# A nanobody on the helical face of an eL8/eL30 domain

## The starting interface

The starting design is a nanobody that rests against the helices of its target, a ribosomal protein eL8/eL30/eS12/Gadd45 domain-containing protein from Halolactibacillus alkaliphilus. Every structure and outcome here is a prediction, and no binding was measured.

Target: MSNEQKILNLVGLATRARCAVFGEDQILKTIRNKEAKLVLLASDIGANTGKTLTDKSIYYGIPCRTFVEEAQLSQAVGKSRRVAVAITDAGFAKKMLSLLD

Starting nanobody: QVQLQESGGGVVGPGGSLRLACAFSGRTFSNFDMAWFRQTPGEERDFVAAIFYGDGLTSYGDFVEGRFTITRDNAKNTVNLQMNFLKPEDTADYYCAAFDVTAPGGGADYWGQGTQVTVSS

Folding the sequences together gives this model.
């Protein structure tokens, strides 16, 4: 199984555990207050939103990574039009980073 | 058909310990992320602990504060939750959950029927 699919399964689990936050404004809140432990971006995220989330993650020292397309991310969480997610649990974030890096 | 059966719940005084077990059957256990959740009536389930397939990394809910330990035994197809220094706020139904890492679309989930933990003064 690919690391991308493993990470998608973990995002699904984190969502059910209420350790995943969606939506640009809500993700920015978790970055600013340092609740975010990892920010994941879809590879086809819009340039402006992607830059905003990346720049804020860097400024606040939050790991930020790009991986799968929006369609795959959305399917993993049973939603539509999900281009980014903030993981707010350190354990989930560490596991996902180990598969990304 | 994945089946999960929890055991080990009961009544304990504050500061006490309990060890929950979850027996897994029906599929290849090593292909599953395993987790414990808890729920009090009228509330959503809270994440307690997870143990991931492969490398055995773990994750815990913030309220655990180092008091619980999740382990898995792939030879026996079991997951255990050792709960120490129990507090009244740990009183809940505890559910074992299994997440198939080989399933498309973010994995499938399976749930046990739960085991009650009561911490009473």
């Amino acid at each position: 199984m690919s690391n991308e699919q493993k990470i998608l399964n973990l995002v699904g689990l984190a969502t059910r555990a209420r350790c995943a936050v969606f939506g640009e404004d809500q993700i920015l809140k978790t970055i600013r207050n340092k609740e975010a432990k990892l920010v994941l971006l879809a590879s086809d995220i819009g340039a402006n939103t992607g830059k905003t989330l990346t720049d804020k993650s860097i400024y606040y020292g939050i790991p930020c990574r790009t991986f799968v397309e929006e369609a795959q991310l959305s399917q993993a969480v049973g939603k539509s039009r999900r281009v980014a997610v903030a993981i707010t649990d350190a354990g989930f974030a560490k596991k996902m980073l180990s598969l990304l890096d | 058909q994945v089946q999960l059966q929890e055991s080990g719940g009961g009544v304990v005084g504050p500061g006490g310990s309990l060890r929950l077990a979850c027996a897994f059957s029906g599929r290849t256990f090593s292909n599953f992320d395993m987790a414990w959740f808890r729920q009090t009536p009228g509330e959503e389930r809270d994440f307690v602990a997870a143990i991931f397939y492969g490398d055995g990394l773990t994750s815990y809910g913030d309220f655990v504060e180092g008091r619980f330990t999740i382990t898995r035994d792939n030879a026996k197809n079991t997951v255990n939750l050792q709960m120490n220094f129990l507090k009244p706020e740990d009183t809940a139904d505890y559910y074992c959950a299994a997440f198939d890492v080989t399933a498309p679309g973010g994995g499938a989930d399976y749930w046990g029927q739960g085991t009650q933990v009561t911490v009473s003064s």

Numbering is sequential along each chain, with no antibody scheme applied. From CDR2, Phe52 lies against the target's Leu10, Phe92 and Lys95, while Tyr53 meets the target's Lys6 and Asp55 pairs with its Lys95. CDR3 offers backbone hydrogen bonds to the target's Asn9 and rests Phe99 on its Leu13 and Arg16. In the framework, Phe37 and Phe47 cover the target's Ala17, and Glu44 and Asp46 form salt bridges with its Arg18.

Each variant is compared with the template, meaning the best design so far.

## Positions 57 and 101

Isoleucine in place of Leu57 in CDR2 gives a predicted gain. Leucine leans on the target's Lys95, whereas isoleucine lies against both Lys94 and Lys95. A lysine's charged tip sits on a hydrocarbon stem, and the branched isoleucine probably fits these stems better. This variant becomes the template.

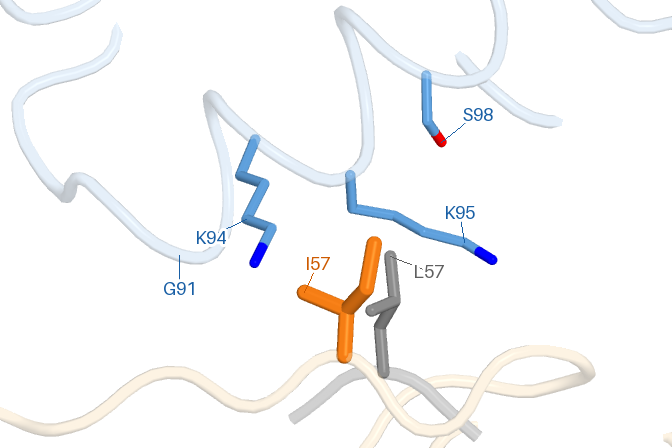
Isoleucine (orange, new) in place of Leu57 (gray, old), with the target's Gly91, Lys94, Lys95 and Ser98 in blue. The close-ups each come from a single predicted structure, whose polar contacts are dashed; the discussion ignores those that don't recur across predictions.

With methionine in place of Val101 in CDR3, the variant comes out behind in the prediction. The longer side chain reaches the target's Lys6, but the backbone hydrogen bond to its Asn9 disappears, and the binder's Asp55 no longer rests on the target's Lys95. In this setting, the new contact seems a poor exchange.

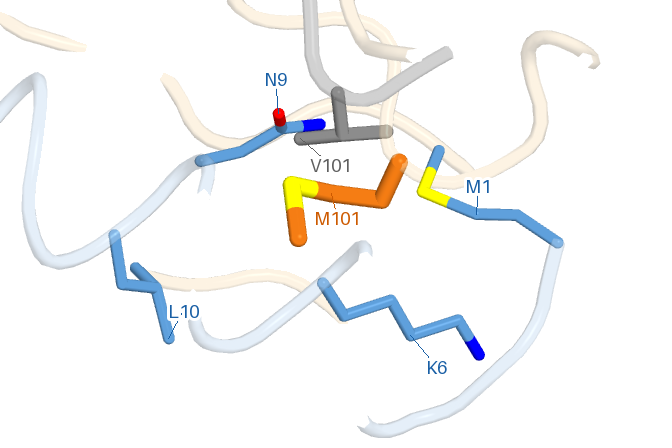
Methionine in place of Val101, with the target's Met1, Lys6, Asn9 and Leu10.

Asparagine in place of Val101 is also a predicted loss. It only grazes the target's Met1, Lys6 and Asn9, and the backbone bond again goes missing, with no firm contact to replace it. Val101 stays.

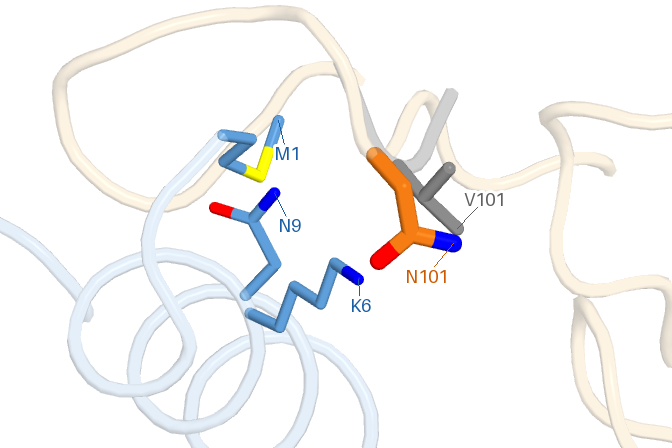
Asparagine in place of Val101, near the target's Met1, Lys6 and Asn9.

## CDR2 and its surroundings

Glutamine in place of Phe52 brings a large predicted loss. It still touches the target's Leu10 and bonds to the backbone of its Lys6, but leaves Phe92 and Lys95. The nanobody shifts, gaining a salt bridge from Asp55 to the target's Lys6 and losing the one from Asp46 to its Arg18. The ring appears to hold the pose in a way the amide cannot.

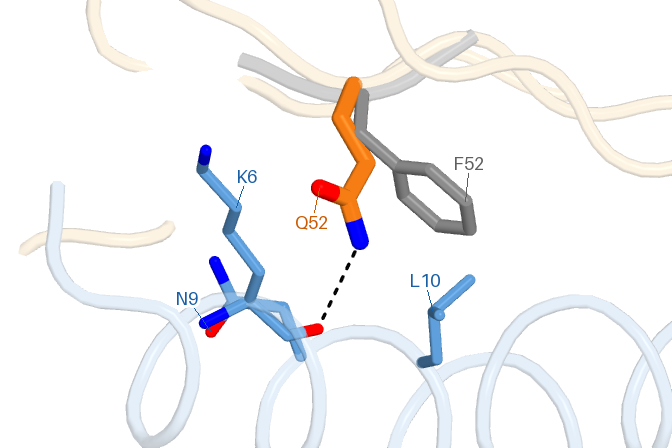
Glutamine in place of Phe52, with the old binder overlaid on the new pose beside the target's Lys6, Asn9 and Leu10.

Arginine in place of Tyr53 comes out far behind in the prediction. In the template, tyrosine lies along the target's Lys6 and bonds to its Lys95 through the backbone. Arginine keeps neither contact and brings a positive charge close to Lys6, so repulsion is a likely contributor.

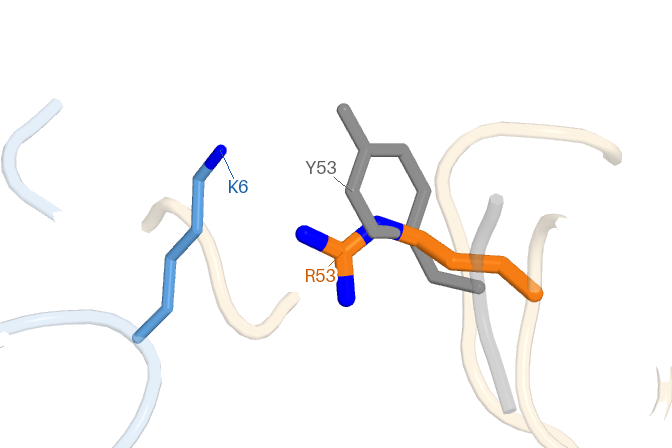
Arginine in place of Tyr53, beside the target's Lys6.

The next variant carries methionine in place of Ile57, aspartate in place of Gly106, lysine in place of Gly107 and threonine in place of Asp109, for a predicted loss. Met57 keeps the target's Lys95 but not its Lys94. Both glycines had made backbone bonds to the target's Asn9, and their replacements make no lasting contact. Position 109 only brushes the target's Arg16, before and after. The cost cannot be assigned to one mutation.

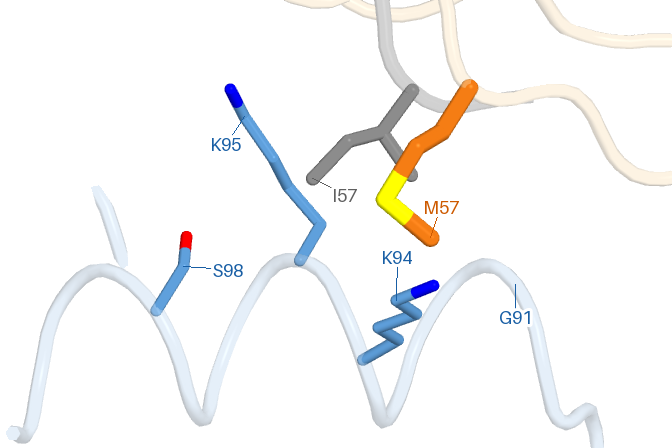
Methionine in place of Ile57, with the target's Gly91, Lys94, Lys95 and Ser98.

Serine in place of Ile57, on its own, comes out behind in the prediction. It leaves the target's Lys94 and scarcely reaches its Lys95, probably because it is too small and polar to cover their stems.

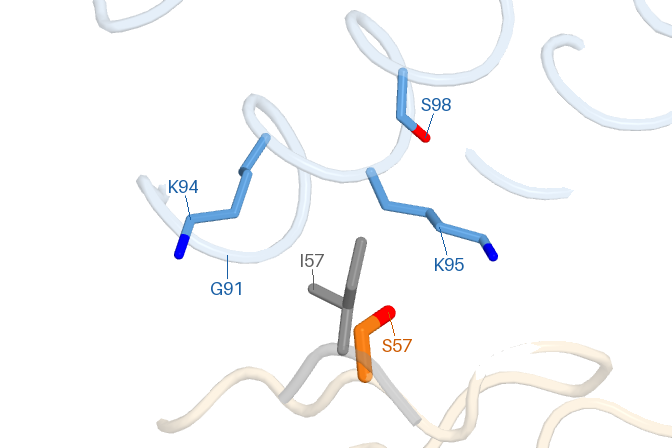
Serine in place of Ile57, with the target's Gly91, Lys94, Lys95 and Ser98.

A predicted loss follows from leucine in place of Phe52. Leucine retains the target's Leu10 but not its Phe92 or Lys95, and the backbone bonds from the binder's Arg45 and Tyr53 vanish. The loss is milder than with glutamine, suggesting that a nonpolar side chain does part of the ring's job.

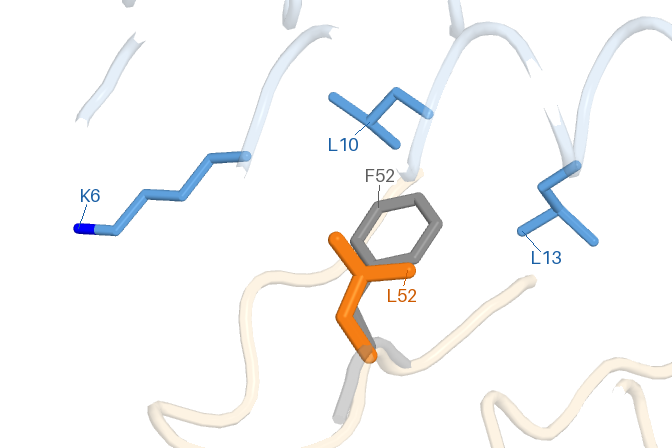
Leucine in place of Phe52, with the old binder overlaid on the new pose near the target's Lys6, Leu10 and Leu13.

Glutamate in place of Tyr53 leaves the prediction essentially unchanged. Contact with the target's Lys6 goes, while the backbone bond to its Lys95 survives. A negative charge among lysines may offset the missing ring, though no salt bridge appears. The template keeps tyrosine.

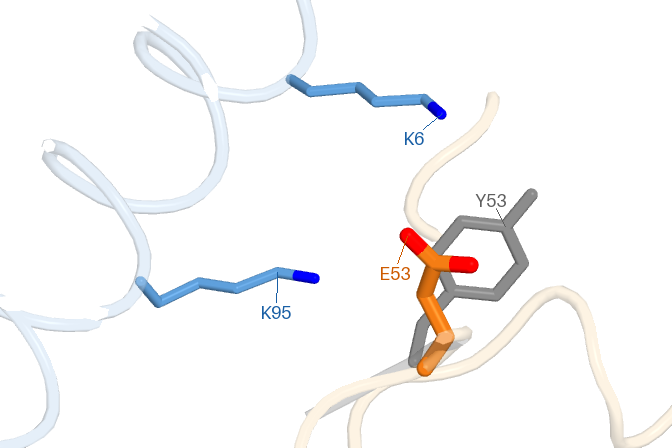
Glutamate in place of Tyr53, with the target's Lys6 and Lys95.

With asparagine in place of Phe52, the predicted loss is large. The complex has no reliable modelled arrangement, so new contacts cannot be read. A short amide is presumably a poor partner for the target's Leu10 and Phe92.

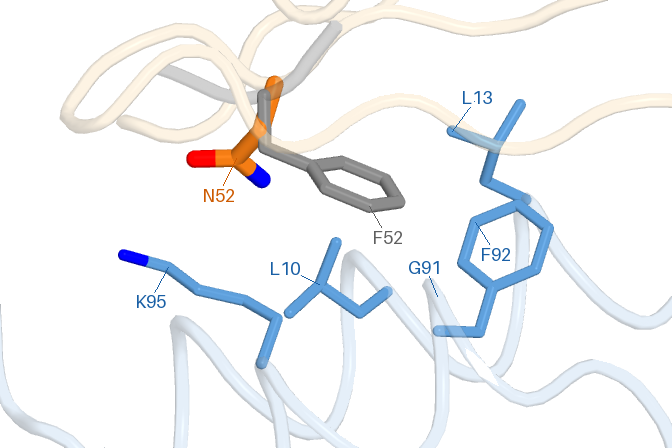
Asparagine in place of Phe52, with the target's Leu10, Leu13, Gly91, Phe92 and Lys95.

Leucine in place of Phe52, alanine in place of Ile57, proline in place of Val101 and arginine in place of Gly106 together come out behind in the prediction. The pose moves, carrying Leu52 over to the target's Met1, Lys6 and Asn9. Ala57 makes only glancing contact, positions 101 and 106 lose their backbone bonds to the target's Asn9, and the binder's Arg45 and Asp46 release its Arg18. Individual effects cannot be separated.

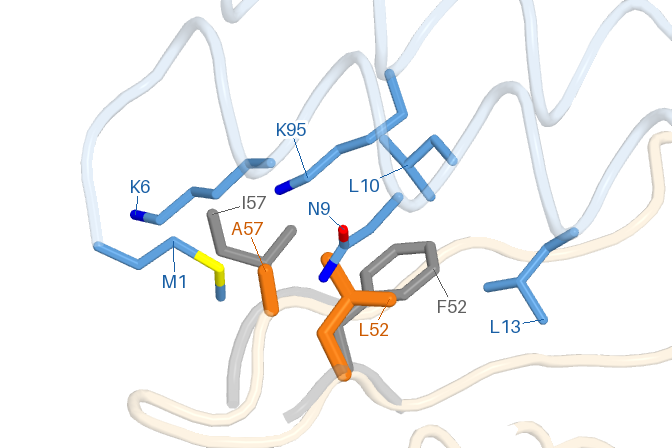
Leucine in place of Phe52 and alanine in place of Ile57, with the old binder overlaid on the new pose near the target's Met1, Lys6, Asn9, Leu10, Leu13 and Lys95.

Serine in place of Phe52 falls far behind in the prediction. As with asparagine, no dependable pose emerges, consistent with a need for nonpolar bulk here. Phe52 remains in the template.

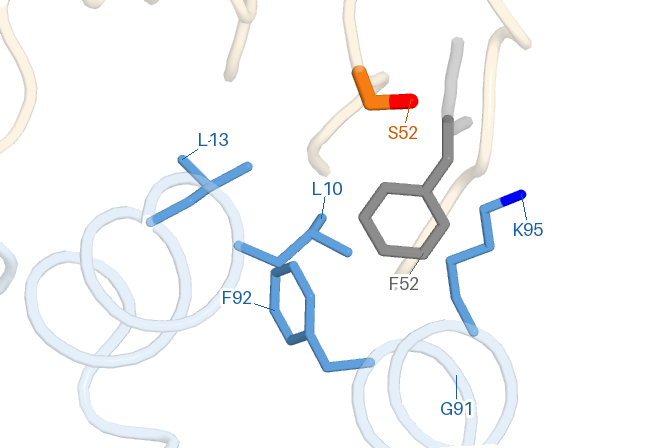
Serine in place of Phe52, with the target's Leu10, Leu13, Gly91, Phe92 and Lys95.

## The loops around the target's Lys6 and Asn9

Asparagine in place of Asp33 in CDR1, tyrosine in place of Phe99, methionine in place of Val101 and phenylalanine in place of Gly107 add up to a predicted loss. Asn33 bonds to the target's Asn9, Met101 meets its Met1, and Phe107 reaches its Arg16 and Gly78, while Tyr99 keeps only its Leu13. Positions 101, 106 and 107 all lose their backbone bonds to the target's Asn9, which may outweigh the additions.

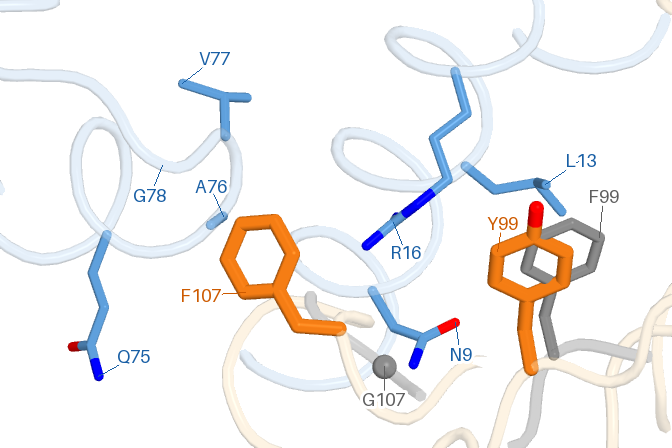
Tyrosine in place of Phe99 and phenylalanine in place of Gly107, with the target's Asn9, Leu13, Arg16 and Gln75 to Gly78.

A variant with aspartate in place of Tyr53 and glycine in place of each of Thr58, Ser59 and Ala103 shows a large predicted loss. Gly58 gains a backbone bond with the target's Phe92, and Gly103 keeps the one to its Asn9. However, Asp53 leaves the target's Lys6, Gly59 loses serine's hydrogen bond to its Asp89, and Ile57 comes off both its lysines. The mutations may jointly loosen CDR2.

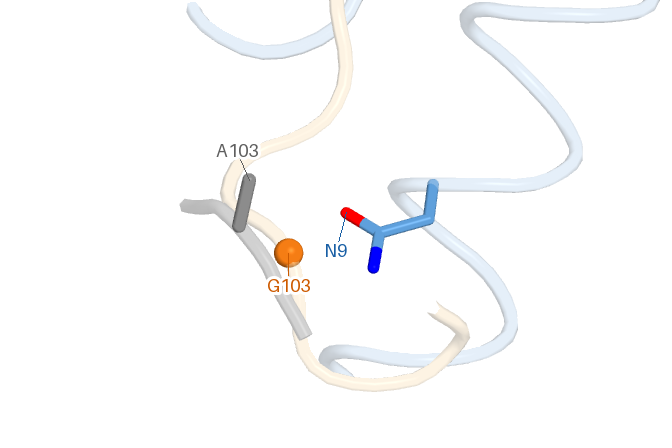
Glycine in place of Ala103, beside the target's Asn9.

Tryptophan in place of Tyr53 comes out ahead in the prediction. It preserves the contact with the target's Lys6 and the backbone bond to its Lys95, and also lies against Lys95. The broader ring probably covers more of the lysine stems. This variant becomes the template.

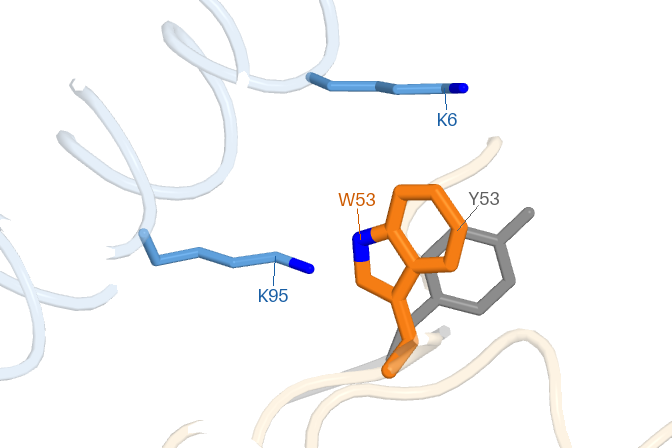
Tryptophan in place of Tyr53, with the target's Lys6 and Lys95.

Histidine in place of Phe99, methionine in place of Val101, threonine in place of Pro104 and leucine in place of Ala108 yield a predicted gain and are carried forward together. His99 keeps the target's Leu13 and adds hydrogen bonds to its Arg16 and the backbone of its Asn9. Met101 now lies across the target's Lys6, Asn9 and Leu10 while retaining the backbone bond, and Gly106 gains one to the target's Arg16. Thr104 makes slight contact and Leu108 nothing steady. No single mutation can take the credit, and methionine's earlier loss suggests that its fit depends on its neighbours.

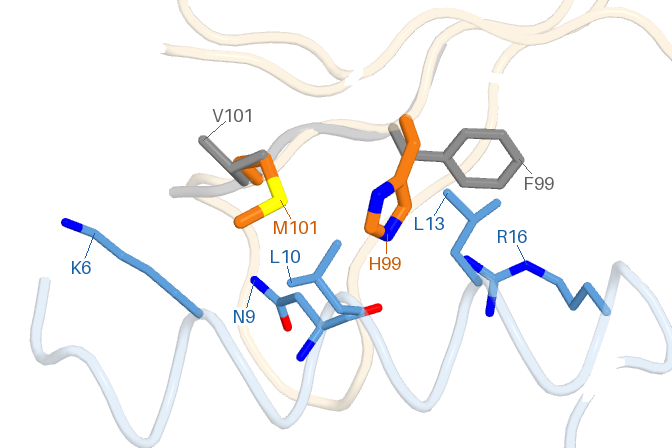
Histidine in place of Phe99 and methionine in place of Val101, with the target's Lys6, Asn9, Leu10, Leu13 and Arg16.

Glutamine in place of Met101 comes out about level in the prediction. Methionine's side-chain contacts go, but the backbone bond to the target's Asn9 remains, hinting that this bond matters more. The template keeps methionine.

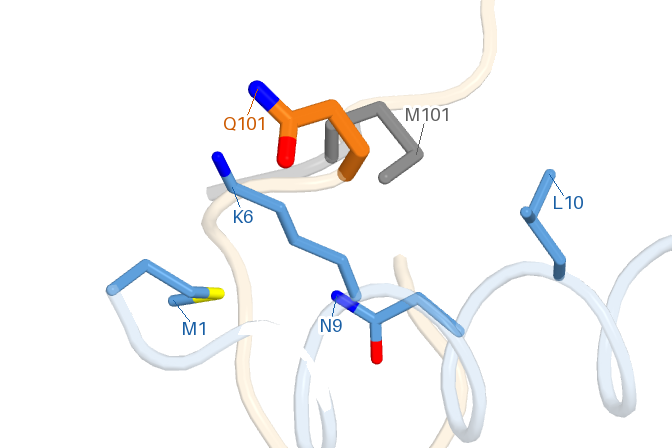
Glutamine in place of Met101, with the target's Met1, Lys6, Asn9 and Leu10.

## The whole interface

The best design carries Trp53, Ile57, His99, Met101, Thr104 and Leu108. It comes out far ahead of the start in the prediction, with a confidently modelled interface.

Final nanobody: QVQLQESGGGVVGPGGSLRLACAFSGRTFSNFDMAWFRQTPGEERDFVAAIFWGDGITSYGDFVEGRFTITRDNAKNTVNLQMNFLKPEDTADYYCAAHDMTATGGGLDYWGQGTQVTVSS

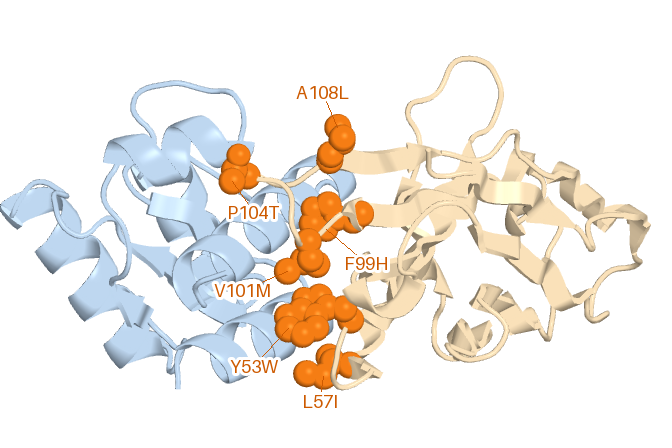
The final complex, with the target in pale blue, the binder in pale orange and side chains that differ from the start as orange spheres.

Against this target, the predictions favor phenylalanine at binder position 52, over the target's Leu10 and Phe92, flanked by tryptophan at 53 and isoleucine at 57 along the target's lysine stems. They favor a CDR3 whose backbone bonds to the target's Asn9, with glycines kept at 106 and 107. Histidine at 99 is favored as part of a combination, in which methionine or glutamine serves at 101. The best model also retains the binder's Phe37 and Phe47 over the target's Ala17, Ser59 bonded to its Asp89, and acidic residues at 44, 46, 55 and 109 facing its arginines and Lys95.

The predictions disfavor polar or smaller side chains at 52, serine at 57, a positive charge at 53, and mutations that add side-chain contact at the expense of CDR3's backbone hydrogen bonds.